The target is the dinitrogenase iron-molybdenum cofactor protein, or possibly one domain of it.

Target sequence: MVRIAFASEESRGLDSRVSSHFGRCRYYIFVDVEDGEVKKVEVKENPYFDSHIPGAVPQFIAGEGADVIIAGSMGPRAVDWFMRLGVKPVVGVTGRIRDILNDYLSGRLEVTEPRGYRRRPEGFWY

Starting minibinder: PAYPFTVTIEYRDRGRPRRYTIPLGPSMLDPARRRRFVRRLPDALLAILDLSPDEIDRVTVRENAQ

Co-folded model of the target and the binder:
Amino acid sequence: MVRIAFASEESRGLDSRVSSHFGRCRYYIFVDVEDGEVKKVEVKENPYFDSHIPGAVPQFIAGEGADVIIAGSMGPRAVDWFMRLGVKPVVGVTGRIRDILNDYLSGRLEVTEPRGYRRRPEGFWY
Amino acid sequence: PAYPFTVTIEYRDRGRPRRYTIPLGPSMLDPARRRRFVRRLPDALLAILDLSPDEIDRVTVRENAQ
């Protein structure tokens, strides 16, 4: 079982388009997949649209049990949060969630793994 | 319930107490998924906010009754 989160401005399930921004979107579409089959589709409002809490959206997505987050873009701090919370970020996609999901499951989706922000506070980080 | 568990993390940031509460969705009924999240959350905070381990005061998991 894999749980995939899609950022979206729409609440139309798999017919929704993916949002260009992972965190300034109204909805997340959660899709549970097992053995290449969709088992569940959930639409949830973004509870942190206006939040200033550090990592609020990544923590929400991880708390929902997502294994993957798919959006048009996200910044390096968001990537760092997702990676450390065990959520694989996928960016650079556009279009309807149904089409993106089918490409992802068939291995046809060109996955762009964004670079996370790496802080070197005292120079001993790599 | 829509969120069967709640995780609260309490920590200090430069001496200031902070408290986050994160609701966990139904996929976290799986104990292995829940344990991984509870382990990863303080590690993420330490690394991203540049905190030391002694600045994490408590991580609490509560089962929601409703």

All structures and outcomes here are computed rather than measured, so each change in binding is a prediction about the modelled interface.

What happens when the starting binder takes two substitutions, arginine 18 to glutamate and serine 27 to arginine?

The variant ranks far better and becomes the current lead. In a binder loop, Ser27 hydrogen-bonds to the backbone of target Glu64. Arg27 instead bonds to the backbones of target Met1 and Gly65, lies against Arg3 and Gly65, and forms a salt bridge with Asp67. A long, positive side chain with several hydrogen-bond donors suits this mix of backbone and acid. Elsewhere, binder Tyr3 gains a hydrogen bond to target Lys44, while binder Arg33, Arg40 and Ala44 lose some contact. Binder position 18, on the second strand, has no lasting contact either way, so Arg27 is the likelier cause, though this pair cannot establish that.

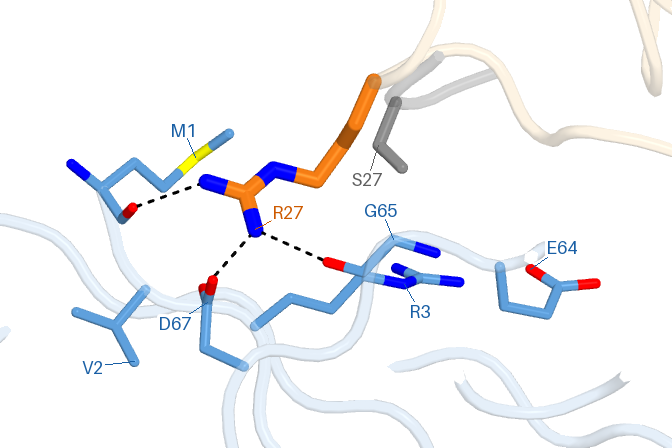
Serine 27 to arginine, with the old side chain gray, the new one orange, and target residues including Met1, Glu64, Gly65 and Asp67 blue. The close-ups each come from a single predicted structure, whose polar contacts are dashed; only those that persist from model to model count as bonds in the text.

How does the current lead respond to tyrosine 3 to phenylalanine with arginine 40 to glutamate?

It ranks far worse, and the pair is dropped. The binder can no longer be placed reliably, so only the old contacts offer clues. Phenylalanine lacks the hydroxyl that probably helps the binder's loop residue Tyr3 hydrogen-bond to target Lys44 and Glu64. Glutamate reverses the charge where Arg40, on the binder's helix, rests on target Leu85. Either could be responsible.

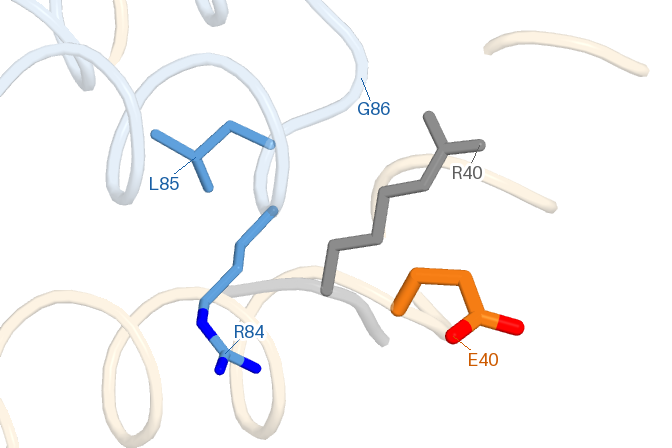
Arginine 40 to glutamate, overlaid on the earlier pose beside target Arg84, Leu85 and Gly86.

What about alanine 44 to glycine and leucine 45 to valine, both in the binder's helix?

Together they are predicted to be very harmful and are not kept. In the current lead both residues touch target Trp81, and Ala44 also meets target Arg84. The variant has no trustworthy placement, but shorter side chains would plausibly cover less of the tryptophan, and both replacements are poorer helix formers.

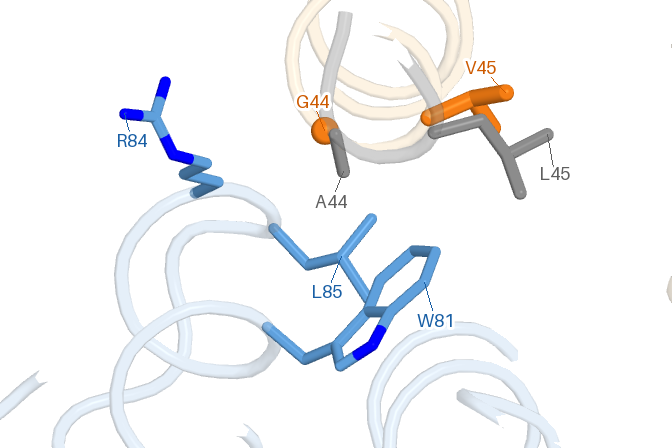
Alanine 44 to glycine and leucine 45 to valine near target Trp81, Arg84 and Leu85.

How does a variant with arginine 27 to lysine and aspartate 50 to glutamate fare?

It ranks far worse, with an uncertain binding position, and the current lead stands. Both loop substitutions preserve charge. Lysine, however, lacks the flat, branched tip that may let binder Arg27 engage target Met1, Gly65 and Asp67 at once. Binder Asp50 has no stable target partner, but its replacement could matter too.

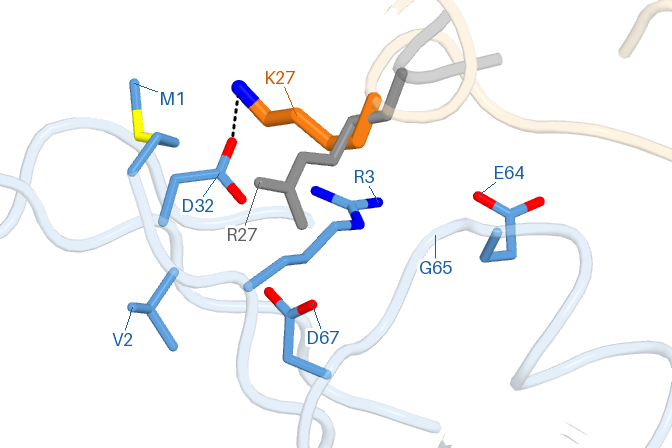
Arginine 27 to lysine among target Met1, Arg3, Gly65 and Asp67.

Suppose the binder's helix takes phenylalanine 37 to tyrosine and alanine 44 to arginine. What follows?

The pair is expected to hurt badly and is set aside. The prediction settles on no clear arrangement. Binder Phe37 lies against target Ala62 and Gly63, where an added hydroxyl might lack a partner, and Arg44 would bring bulk and positive charge close to target Arg84. The two effects cannot be separated here.

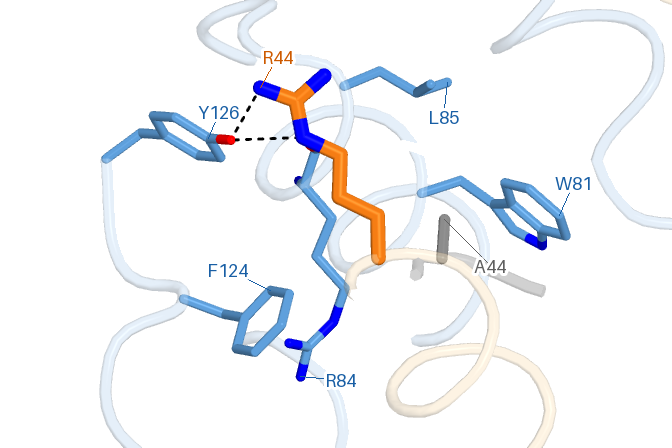
Alanine 44 to arginine with target Trp81, Arg84, Leu85, Phe124 and Tyr126.

What does arginine 40 to leucine do on its own?

It ranks far worse, so arginine stays. A hydrophobic residue might seem a natural neighbour for target Leu85, which binder Arg40 touches, yet the modelled complex becomes unreliable. Arginine's reach or charge may supply something that this contact does not reveal.

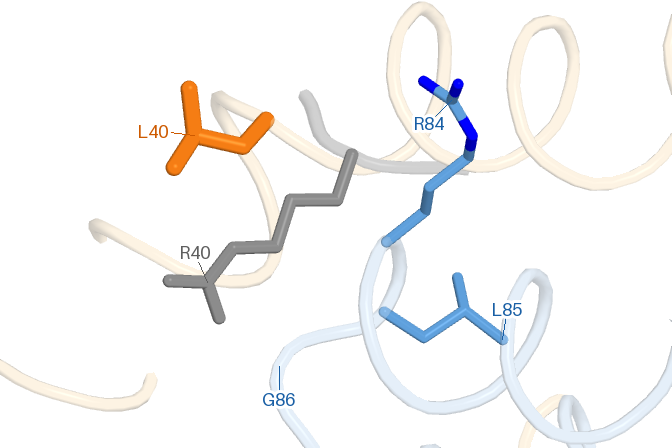
Arginine 40 to leucine, superimposed on the earlier pose near target Arg84, Leu85 and Gly86.

Where does a variant with tyrosine 3 to lysine and threonine 21 to tyrosine rank?

It ranks far worse than the current lead and is discarded. Its position on the target is unresolved. Lysine removes the binder's ring from target Glu64 and puts a positive charge near target Lys44, which may outweigh any attraction to the glutamate. Binder Thr21, on the second strand, only grazes target Tyr48, and a larger residue might crowd it.

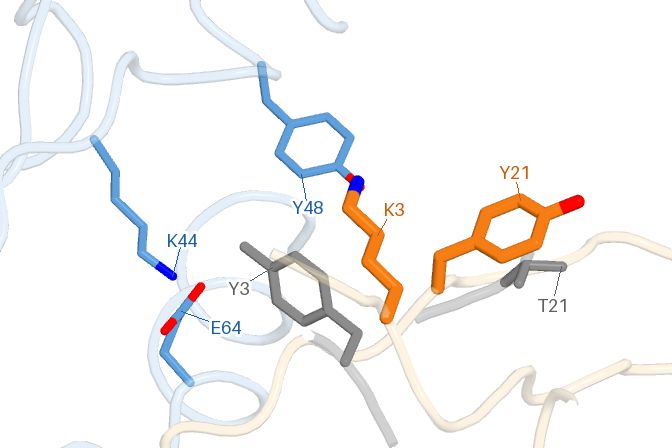
Tyrosine 3 to lysine and threonine 21 to tyrosine, overlaid on the earlier pose with target Lys44, Tyr48 and Glu64.

What is the effect of alanine 44 to histidine alone?

The substitution is predicted to be very harmful, and alanine is retained. No dependable complex emerges. The methyl group of binder Ala44 sits against target Trp81 and Arg84, so there may be too little room for a ring. Crowding would also fit the earlier arginine variant, while glycine may offer too little to pack against.

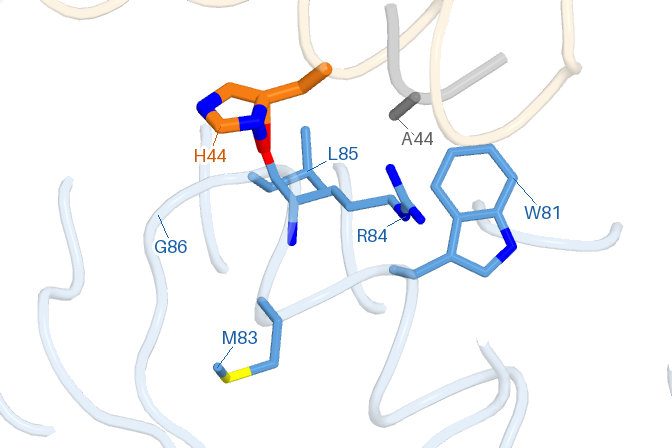
Alanine 44 to histidine beside target Trp81, Arg84 and Leu85.

How does arginine 40 to methionine compare with the current lead?

It ranks far worse and is not adopted. Methionine is flexible and unbranched, like the stem of binder Arg40, and could in principle cover target Leu85. Yet the binder again has no secure placement, suggesting that a hydrophobic stem alone is insufficient.

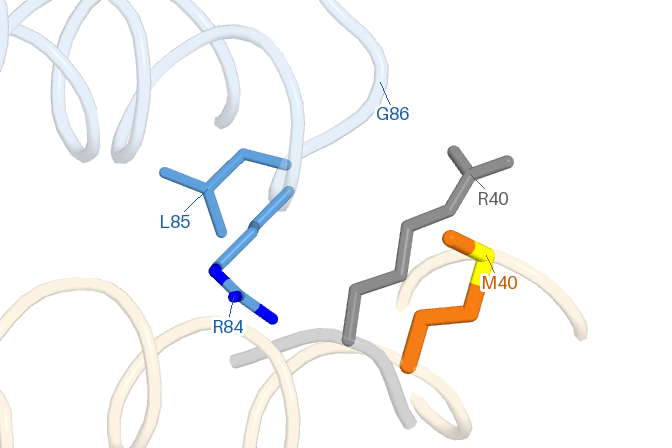
Arginine 40 to methionine, laid over the earlier pose near target Arg84, Leu85 and Gly86.

What comes of combining leucine 41 to valine with alanine 44 to tyrosine?

This is expected to hurt greatly, and neither substitution carries forward. With no credible new structure, the reasons are inferred from the old one. Valine shortens the helix side chain that meets target Gln59, while tyrosine puts another large group in the apparently tight space by target Trp81 and Arg84.

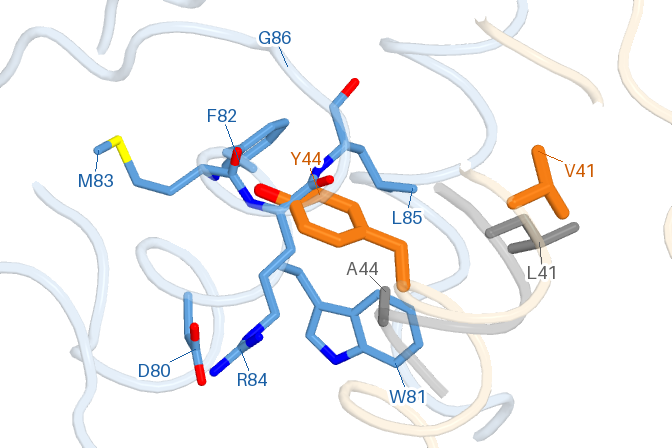
Alanine 44 to tyrosine and leucine 41 to valine, overlaid on the earlier pose by target Trp81, Arg84 and Leu85.

What happens with aspartate 50 to glycine, in a binder loop?

The variant ranks far worse, so aspartate remains. Neither residue holds a steady contact with the target, so the contacts do not explain the result. An effect on the loop's shape is possible. This sensitivity is also a reason not to blame Lys27 alone for the earlier variant that included Glu50.

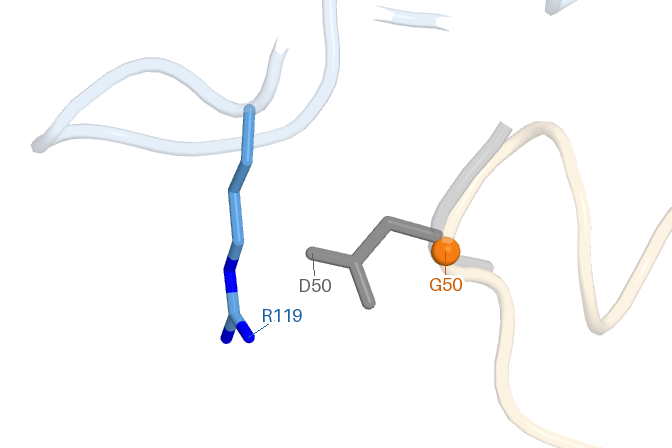
Aspartate 50 to glycine with target Arg119.

What happens with aspartate 13 to histidine, on the binder's first strand?

The variant ranks better and becomes the current lead, adding His13 to Glu18 and Arg27. Neither the old nor the new residue consistently touches the target, leaving the gain unexplained by contacts. Removing a negative charge, or replacing a poor strand former, might help indirectly.

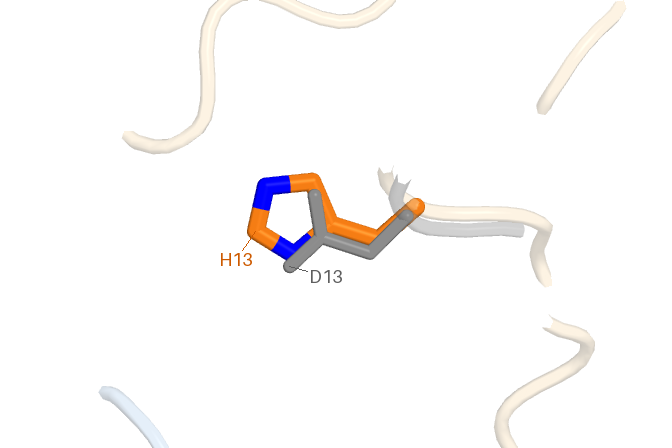
Aspartate 13 to histidine, with no target residue near enough to be drawn.

How do arginine 33 to lysine and leucine 41 to aspartate affect this design?

They are predicted to be very harmful and are left out. The binder's location becomes uncertain. In the current lead's helix, Arg33 forms a salt bridge with target Asp67, and Leu41 rests against target Gln59. Lysine keeps the charge but changes the geometry, while aspartate would put an acid where a hydrophobic side chain packs. The latter seems more disruptive, but neither is tested alone.

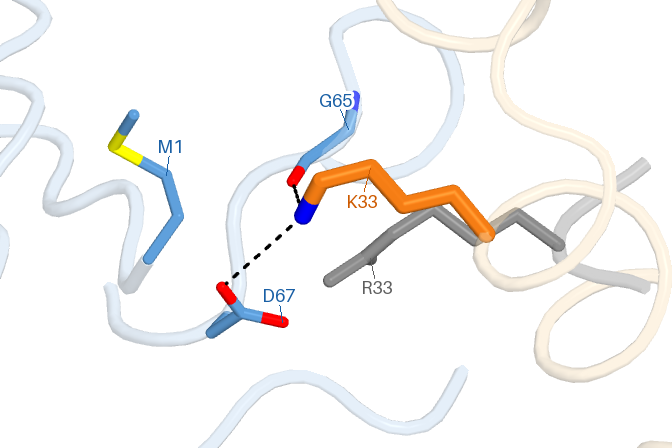
Arginine 33 to lysine near target Met1, Gly65 and Asp67.

What does phenylalanine 37 to leucine do?

It ranks far worse, and phenylalanine stays. Binder Phe37 spans target Ala62 and Gly63, whereas Leu37 reaches only Ala62. Binder Met28 also loses touch with Gly63, and a new contact between binder Leu41 and target Leu85 evidently does not compensate. Alanine and glycine leave a shallow surface on the target helix, which a broad, flat ring probably covers better.

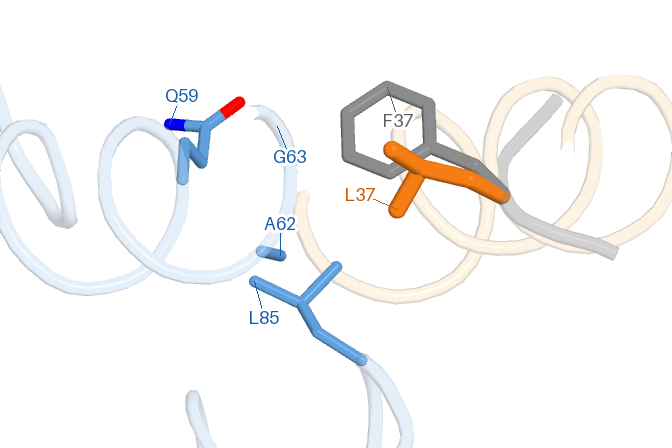
Phenylalanine 37 to leucine with target Gln59, Ala62, Gly63 and Leu85.

How does arginine 40 to tryptophan fare?

It ranks worse and is not kept, though the drop is smaller than with leucine or methionine. Binder Trp40 still meets target Leu85 and also reaches Gly86 and Phe124. That wider coverage may partly offset the loss of arginine's charged tip, but touching more of the target does not guarantee a better prediction.

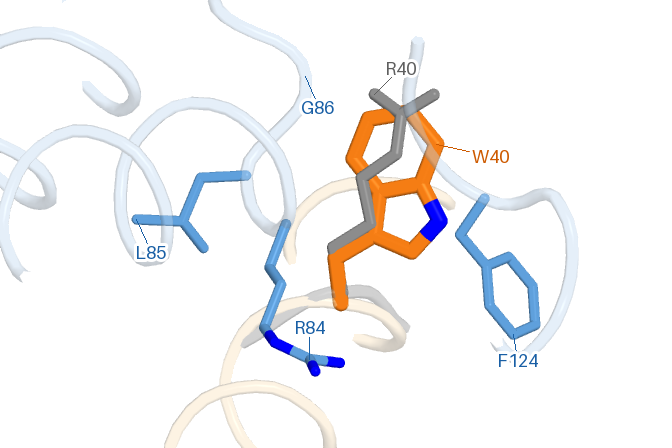
Arginine 40 to tryptophan beside target Arg84, Leu85, Gly86 and Phe124.

What is predicted for arginine 27 to glutamine?

It is expected to hurt, so the current lead is unchanged. Binder Gln27 still lies against target Arg3 but loses the backbone hydrogen bonds to Met1 and Gly65 and the salt bridge to Asp67. Glutamine is polar, but shorter and neutral. This isolated substitution supports the inference that arginine's length and charge matter here.

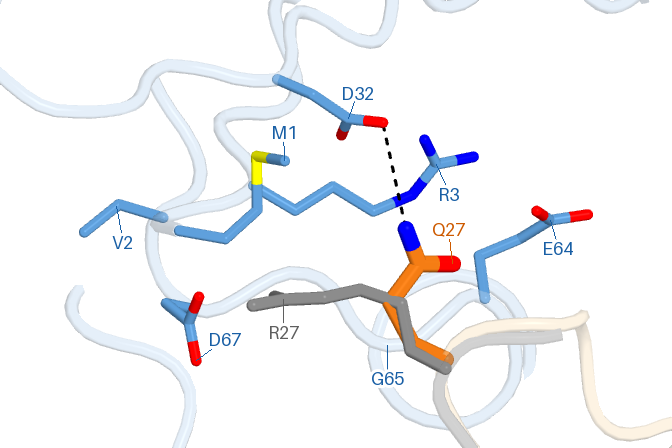
Arginine 27 to glutamine among target Met1, Arg3, Gly65 and Asp67.

What results from tyrosine 20 to glutamate and leucine 24 to phenylalanine, both on the binder's second strand?

The variant ranks far worse and is dropped. It yields no convincing bound arrangement. Binder Tyr20 rests on target Ile53, a hydrophobic partner that would suit glutamate poorly. Binder Leu24 lies against target Gly63, where a larger ring might not fit. Either substitution could account for the loss.

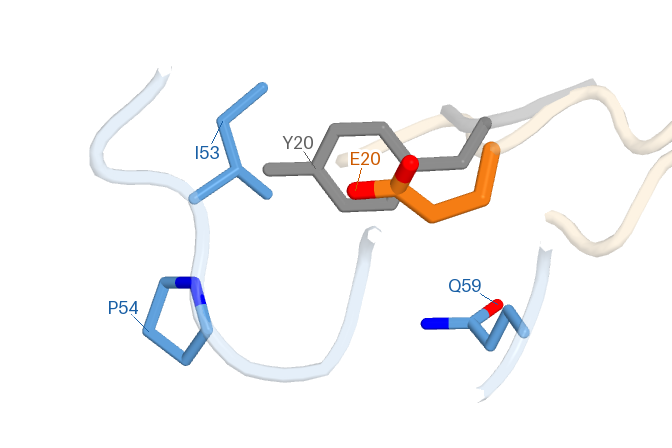
Tyrosine 20 to glutamate near target Ile53, Pro54 and Gln59.

What results from tyrosine 20 to histidine with alanine 65 to proline?

The pair is predicted to be helpful, and both join the current lead. Binder His20 keeps the contact with target Ile53, adds packing against Ala56 and Gln59, and hydrogen-bonds to Tyr48 and Gln59. A compact ring with polar nitrogens seems well matched to this partly hydrophobic, partly polar patch. Binder position 65, in the terminal loop, has no persistent contact before or after. His20 is thus the more visible explanation, although proline may contribute.

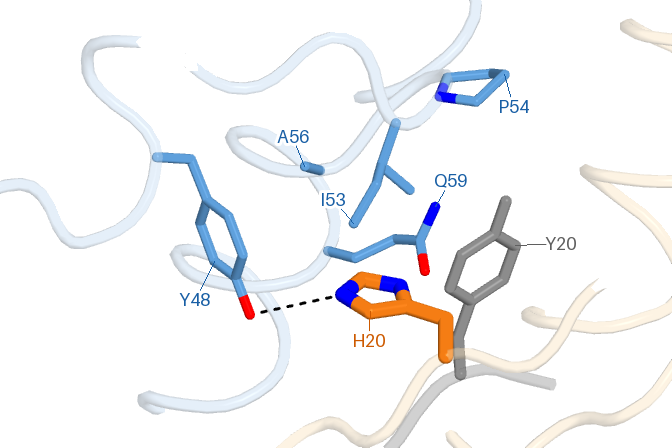
Tyrosine 20 to histidine with target Tyr48, Ile53, Ala56 and Gln59.

What does leucine 24 to serine do?

It ranks worse, and leucine is retained. Binder Leu24 sits against target Gly63, while Ser24 only brushes it. Binder Ala44 regains contact with target Leu85, but apparently this is not enough. Because glycine has no side chain, the binder probably needs to supply the bulk that closes this gap.

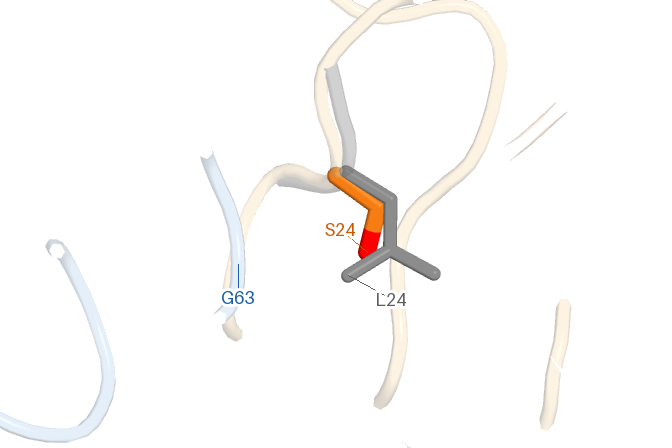
Leucine 24 to serine beside target Gly63.

The best design overall carries aspartate 13 to histidine, arginine 18 to glutamate, tyrosine 20 to histidine, serine 27 to arginine and alanine 65 to proline. It ranks far better than the start, and its interface is predicted with confidence.

Final sequence: PAYPFTVTIEYRHRGRPERHTIPLGPRMLDPARRRRFVRRLPDALLAILDLSPDEIDRVTVRENPQ

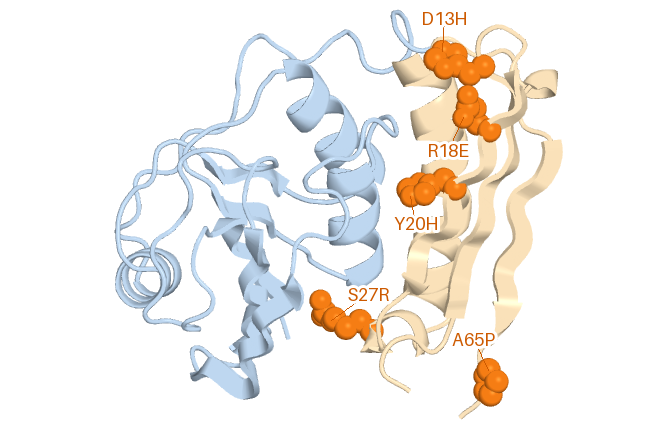
The whole final complex, with the target pale blue, the binder pale orange and the side chains that differ from the start as orange spheres.

The predictions favor a binder that covers the target helix at Gln59, Ala62 and Gly63 with hydrophobic side chains, here Ile22, Leu24, Met28, Phe37 and Leu41, while binder Gly25 makes a backbone hydrogen bond to Gly63. The ring of Phe37 and the bulk of Leu24 have the most direct support. Around this patch, the predictions favor specific polar partners: binder Arg27 for target Asp67 and the nearby backbone, and probably His20 for target Tyr48 and Gln59. Binder Tyr3 bonds to target Lys44 and Glu64, and binder Arg33 pairs with Asp67, though both are changed only alongside other substitutions.

At target Trp81, Arg84 and Leu85, the favored binder presents a closely fitting helix, with a small Ala44 beside hydrophobic Leu45 and Ile48, and arginine at position 40. The predictions argue against bulky residues at binder position 44, hydrophobic replacements at 40, trimming 24 or 37, and giving up arginine at 27. They also favor histidine over aspartate at 13 and aspartate over glycine at 50, so positions without steady target contacts should not be assumed free to change.